Scientist: The surface in question, on a cyclase from Bacillota, is a patchwork of helices and loops bearing hydrophobic, polar and charged side chains. The binder is a 63-residue minibinder.

The target sequence is: MKIDLSFKVEKTILDETLGALKQGDKNIEKAGHIGTHFDVMNKEFSLENIITNGKVFDISHIKTRQIEVEDLDLSTVQENDFVMFYSGILKEHKYGTKEYFSTYTELSDELINYLIDKKVSFIGVDMAGAKKPDDHLRIDQYCADRGVFIIENLNNLDLLLKETSGKPFTVYTFPVNMGGFSGLPCRVVAEL

The starting design is: SLDLDAKTRERLEQYLAVVRQMLIEAGHDPNDPHALEPDADDAPDTKDLYRRKRAVEAVLARR

Modelled complex:
Amino acid sequence: MKIDLSFKVEKTILDETLGALKQGDKNIEKAGHIGTHFDVMNKEFSLENIITNGKVFDISHIKTRQIEVEDLDLSTVQENDFVMFYSGILKEHKYGTKEYFSTYTELSDELINYLIDKKVSFIGVDMAGAKKPDDHLRIDQYCADRGVFIIENLNNLDLLLKETSGKPFTVYTFPVNMGGFSGLPCRVVAEL
Amino acid sequence: SLDLDAKTRERLEQYLAVVRQMLIEAGHDPNDPHALEPDADDAPDTKDLYRRKRAVEAVLARR
Repeated sequence: MKIDLSFKVEKTILDETLGALKQGDKNIEKAGHIGTHFDVMNKEFSLENIITNGKVFDISHIKTRQIEVEDLDLSTVQENDFVMFYSGILKEHKYGTKEYFSTYTELSDELINYLIDKKVSFIGVDMAGAKKPDDHLRIDQYCADRGVFIIENLNNLDLLLKETSGKPFTVYTFPVNMGGFSGLPCRVVAEL
Repeated sequence: SLDLDAKTRERLEQYLAVVRQMLIEAGHDPNDPHALEPDADDAPDTKDLYRRKRAVEAVLARR
């Protein structure tokens, strides 16, 4: 069984992205942060991370504080895992709305450092980021500098939680190969 | 017609989604009220993104 964890990027969102860019505009390097995407920053996607072991955790019951290590059973997390956090924000707010960008749950620095110390490949969220907007750029760069990359705006994590029920699954991750961009649109597929 | 107005509104909302994302990746909160008062150190591209966001929001607020 395959579950697509990616948003479909419709032609209209691409049209608006291109229309927002002006010739010589430095914002062009940010144009890859659309839909489901890989926060590559100033690094490169490693082909060794195309296939990873997936772990998904439900954090949707915690909405008023950061997610801590103690909130989760991370005993199964291993090196080169794709570790995903389901917030459930998409059940309340559509992708791209004002509320989508302002009401999501943060992962604590302690949790993120735990995952970095485990040398996971990816931290995935069904949110606009692992931190709120004013701390977003810091955490994306912090992780990338340590070889652990954030993948944002994942979809269907509720279905993934239901279908895996704690069983192992495989994740296929294919960013678009675009040079000079800090974010890469990315197809993410779970295989159960 | 209503279909054209609805399509135009949908496209403007998608444009806002793009601009909000670009502001976040530039290190800014697109919903912060202080974003209406860019300081001297803000890059010109960032100031332009906020300007465009406010213009589209004003259009969407009409009808």

Colleague: Every structure and every effect on binding here is computed, not measured. The starting design has no reliable predicted placement on the target.

Scientist: What happens with the binder mutations I24Y and E25N in helix 1, plus G27A and D29A in the following loop?

Colleague: The original residues have no assignable contacts. This variant is disfavored by the calculation and dropped. It cannot be placed reliably either, so contacts offer no explanation.

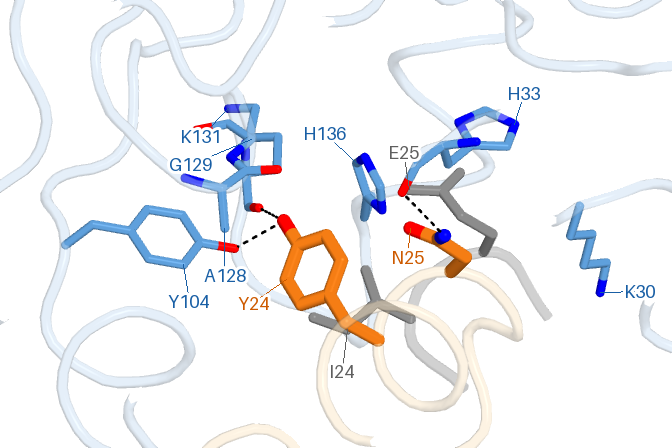
I24Y and E25N, with old side chains gray, new ones orange, and target residues including H33, Y104 and H136 blue. Dashes in these pictures mark polar contacts in a single prediction; the text goes by what most predictions agree on, which may be fewer bonds.

Scientist: And D48E, in helix 2?

Colleague: D48 has no known partners. Predicted affinity is about the same and the placement remains uncertain, so the starting design stays.

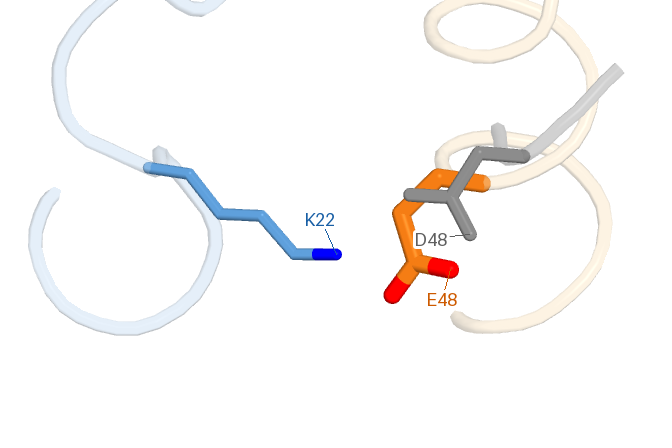
D48E with target K22.

Scientist: What about reversing a charge with R52E?

Colleague: R52, also in helix 2, likewise lacks dependable contacts. The calculation is indifferent to the mutation, which leaves the placement unresolved and is not kept.

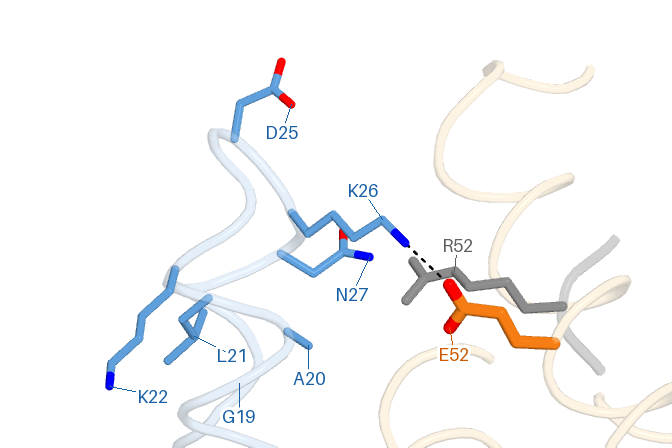
R52E with target residues including A20, L21 and K22.

Scientist: What does E25G do?

Colleague: It removes a helix 1 side chain whose partners are unknown. The modelled interface improves, making this the best design so far. The binder now has a credible placement, with G25 grazing target H33, L137 and S182. Glutamate may have been too bulky for that spot.

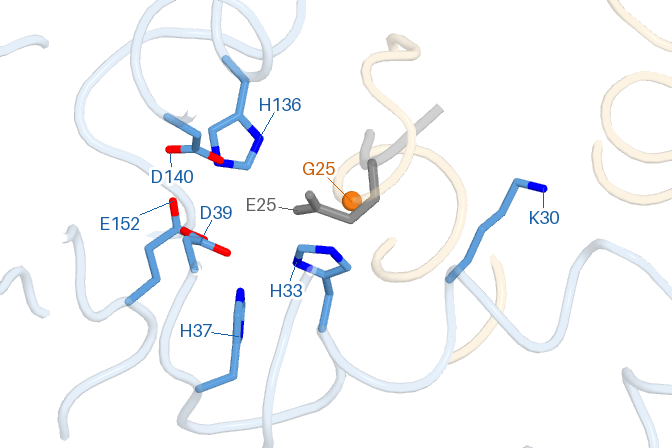
E25G with target residues including K30, H33 and H136.

Scientist: From there, how does G25I with L49G fare?

Colleague: G25 makes only those light contacts, while L49 in helix 2 rests against target N27 and K30. Predicted affinity is far lower, and both mutations are discarded. The binder loses its defined placement, perhaps through crowding at 25, lost packing at 49, or both.

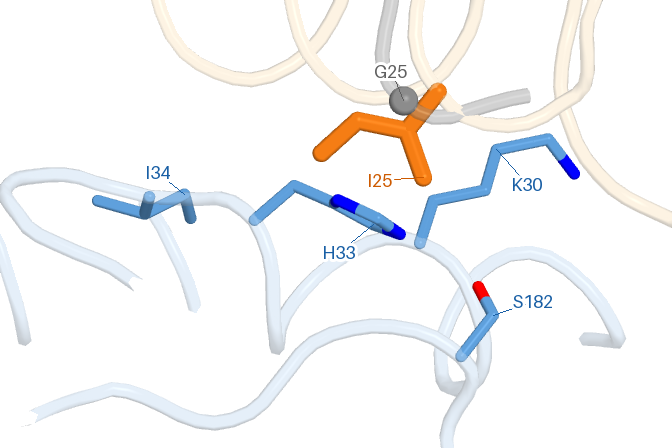
G25I laid onto the earlier design's pose, with target K30, H33, I34 and S182.

Scientist: And I24F?

Colleague: I24 lies against target F101, P133 and H136, with a backbone hydrogen bond to H136. The variant is a far better predicted binder and is carried forward. F24 keeps those contacts and reaches target Y104, A128 and G129, so the ring probably fills this pocket more fully. Binder P30 shifts from target P133 to F101.

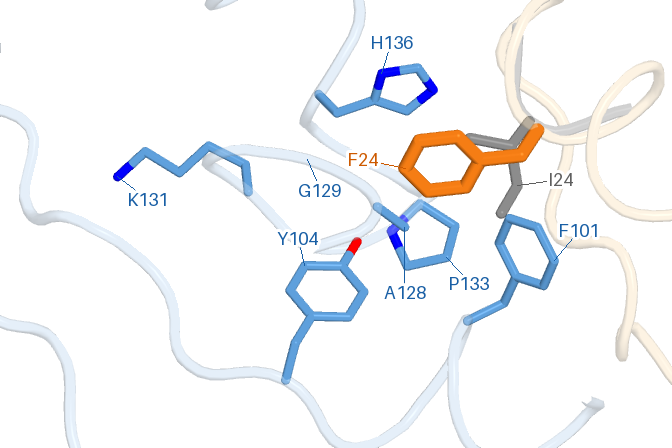
I24F with target F101, Y104, A128, G129, P133 and H136.

Scientist: What about R52F?

Colleague: R52 touches target A20 and hydrogen-bonds to its backbone, but sits near the similarly charged target K22. The mutation is predicted to be helpful and is kept. F52 meets target A20 and L21, plausibly replacing repulsion with hydrophobic packing. Elsewhere, binder Y15 gains target I13 and E16, and binder M22 gains L18, while contacts with target T12 and D15 are lost.

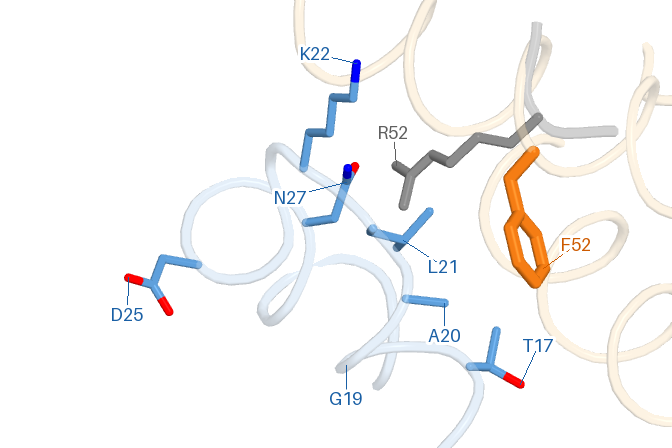
R52F with target residues including T17, A20, L21 and K22.

Scientist: How does A26E turn out?

Colleague: A26, in helix 1, leans on target K30. The modelled interface deteriorates sharply, so alanine stays. E26 still touches K30 but forms no salt bridge. Binder V18 gains target L14, while hydrogen bonds from binder Q21 to target Y95 and binder D45 to target N27 disappear. Those losses may matter, since the local contact does not explain the drop.

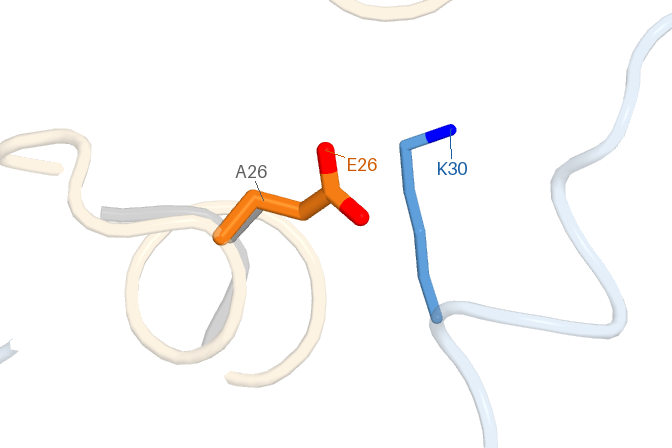
A26E with target K30.

Scientist: And R9D with A55Q?

Colleague: Neither R9 in helix 1 nor A55 in helix 2 consistently touches the target. Predicted affinity is higher, and both mutations join the best design so far. The new residues make no lasting contact either, although binder L2, V18 and D45 gain target E16, L14 and K26, respectively. The effect seems indirect, and neither mutation can be credited alone.

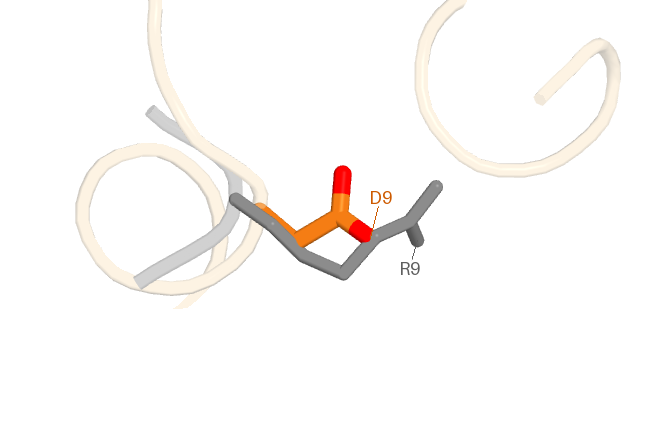
R9D, with no target residue close enough to be drawn.

Scientist: What comes of combining A17E, F24W, L49R and R51M?

Colleague: Binder A17 touches target G96, F24 occupies its pocket, and L49 meets target L21, N27 and K30. R51 hydrogen-bonds to the target's A20 backbone and lies against K22. This variant is a poorer predicted binder and is set aside. E17 keeps its contact. W24 and R49 add hydrogen bonds but lose target Y104 and L21, respectively, and M51 disengages. Binder D45 also loses its salt bridge to target K30. Any of these losses could contribute.

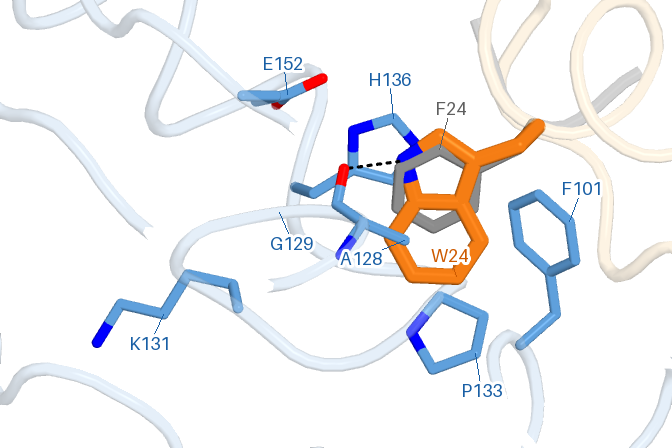
F24W with target residues including F101, A128, P133 and H136.

Scientist: What about F24Q alone?

Colleague: F24 spans the pocket lined by target F101, Y104 and H136. The mutation is predicted to be harmless, but is not adopted. Q24 retains F101 and H136 and hydrogen-bonds to the target's A128 backbone, which may offset its reduced packing.

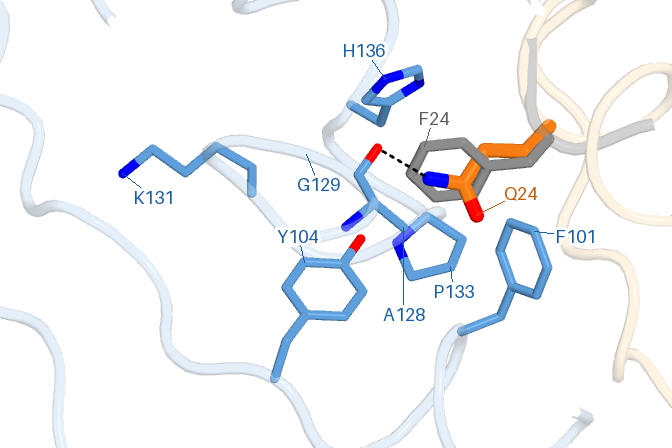
F24Q with target residues including F101, A128 and H136.

Scientist: And F24M?

Colleague: It replaces the same ring in the same pocket. Predicted affinity hardly moves, and F24 stays. M24 contacts target F101, A128, P133 and H136, suggesting that a long, flexible side chain can stand in for an aromatic one.

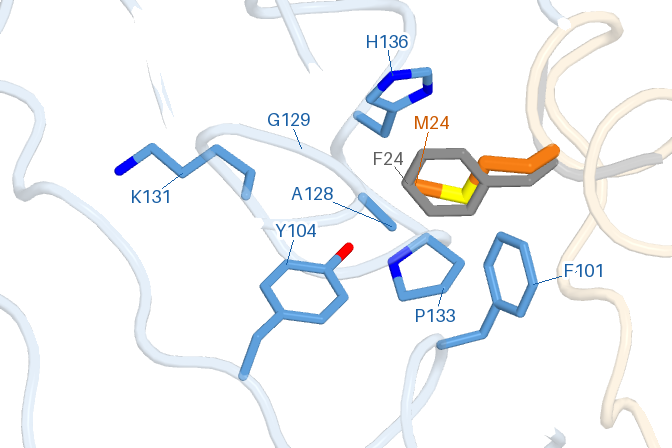
F24M with target residues including F101, P133 and H136.

Scientist: How do Q14G, Q21S, A26E and D48E do together?

Colleague: In helix 1, Q14 touches target I13, and A26 target K30. Q21 lies against target H33, I34 and F101, hydrogen-bonding to Y95, N153 and the H33 backbone. Binder D48 sits along target L21, K22 and Q23, bonding to the K22 and Q23 backbone. The modelled interface is about as good as before, so nothing is carried forward. G14 only brushes I13, S21 keeps I34 and Y95, E26 keeps K30, and E48 adds a hydrogen bond to target N27. The cost of A26E apparently depends on its companions.

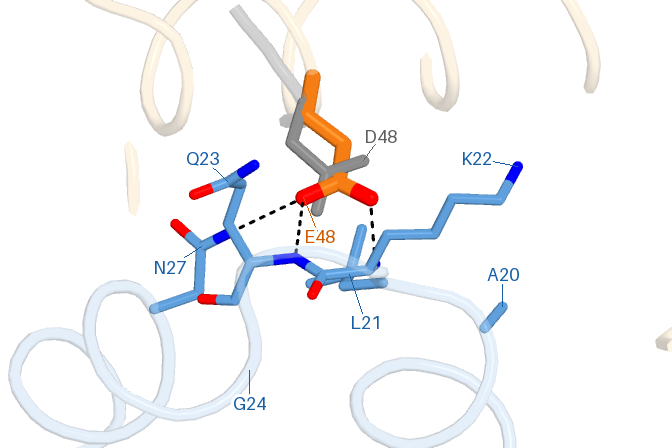
D48E with target residues including K22, Q23 and N27.

Scientist: And R11T, Q21S, D48E and K53A?

Colleague: R11 in helix 1 touches target I13 and forms a salt bridge with E16. Q21 and D48 sit as just described, and K53 in helix 2 has no regular partner. The calculation favors this variant, which becomes the best design so far. T11 skims I13, and binder K7 takes over the bridge to E16. S21 retains target I34 and Y95, while E48 keeps the aspartate's contacts. Binder R51 lets go of target A20 and K22. These changes do not single out a cause.

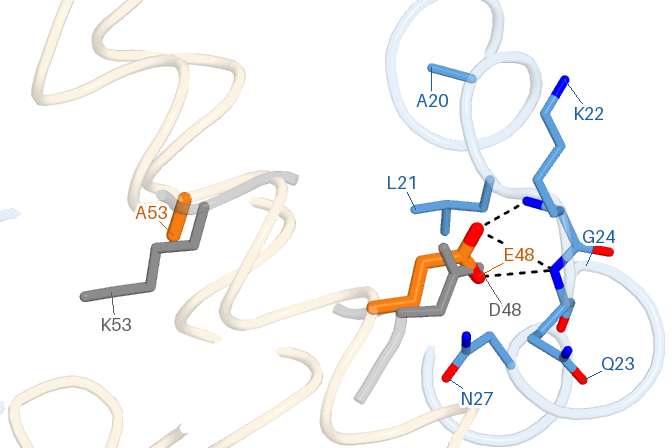
D48E and K53A with target residues including L21, K22 and Q23.

Scientist: What does D45E do?

Colleague: D45, in helix 2, touches target Q23 and K26, with a backbone hydrogen bond to N27 and a salt bridge to K30. Predicted affinity is essentially unchanged, so D45 remains. E45 gains packing against N27 but loses the bridge, possibly an even trade.

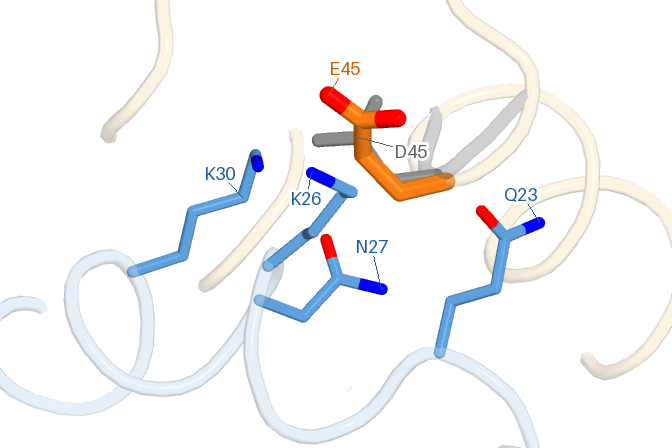
D45E with target Q23, K26, N27 and K30.

Scientist: And the reversion E48D?

Colleague: E48 holds the target loop from L21 to Q23. Shortening it is predicted to be harmless but brings no gain, and E48 stays. D48 makes the same packing contacts and hydrogen bonds, so either length seems to suit.

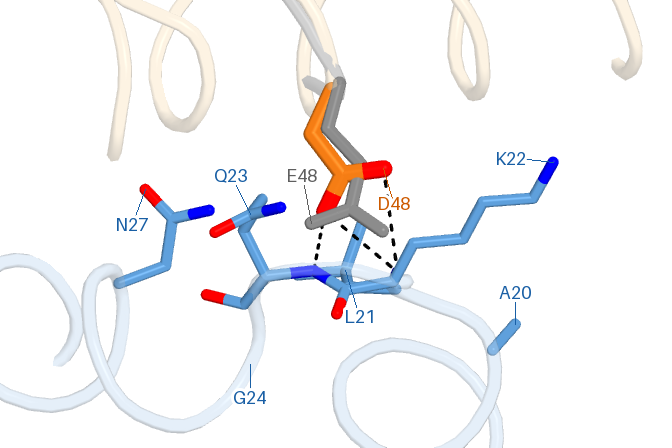
E48D with target residues including L21, K22 and Q23.

Scientist: Which design is best overall?

Colleague: The one carrying R9D, R11T, Q21S, I24F, E25G, D48E, R52F, K53A and A55Q. It is a far better predicted binder than the start, with a confidently modelled interface.

Its sequence is: SLDLDAKTDETLEQYLAVVRSMLFGAGHDPNDPHALEPDADDAPDTKELYRFARQVEAVLARR

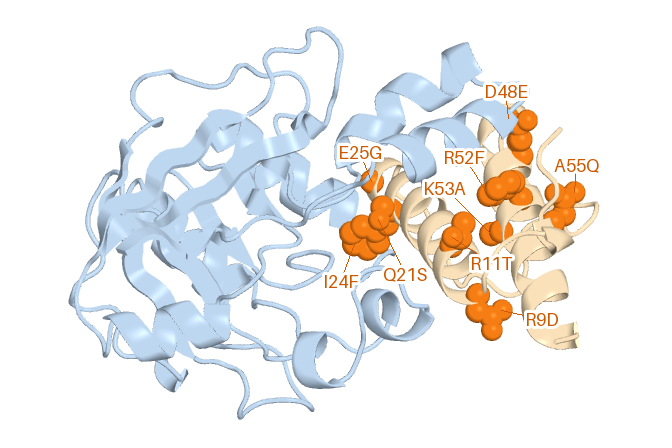
The final complex, with the target pale blue, the binder pale orange, and side chains that differ from the start as orange spheres.

Scientist: So what does this target want from a binder?

Colleague: In helix 1, the predictions favor glycine at 25 and a side chain at 24 that reaches target A128 as well as F101 and H136. Phenylalanine, methionine and glutamine serve about equally. Binder Y15, V18 and M22 cover the hydrophobic target residues I13, L14, L18 and I34, while a polar residue at 21 bonds to target Y95.

In helix 2, they favor phenylalanine over arginine at 52, beside target A20. Either acidic residue suits 45, near target K26, and 48, against the target's K22 and Q23 backbone. Leucine at 49 supplies packing against target L21, N27 and K30.

The calculations argue against A26E on its own. Isoleucine at 25, tryptophan at 24, and glycine or arginine at 49 also deserve caution, though they appear only in disfavored combinations, so their individual effects are unknown.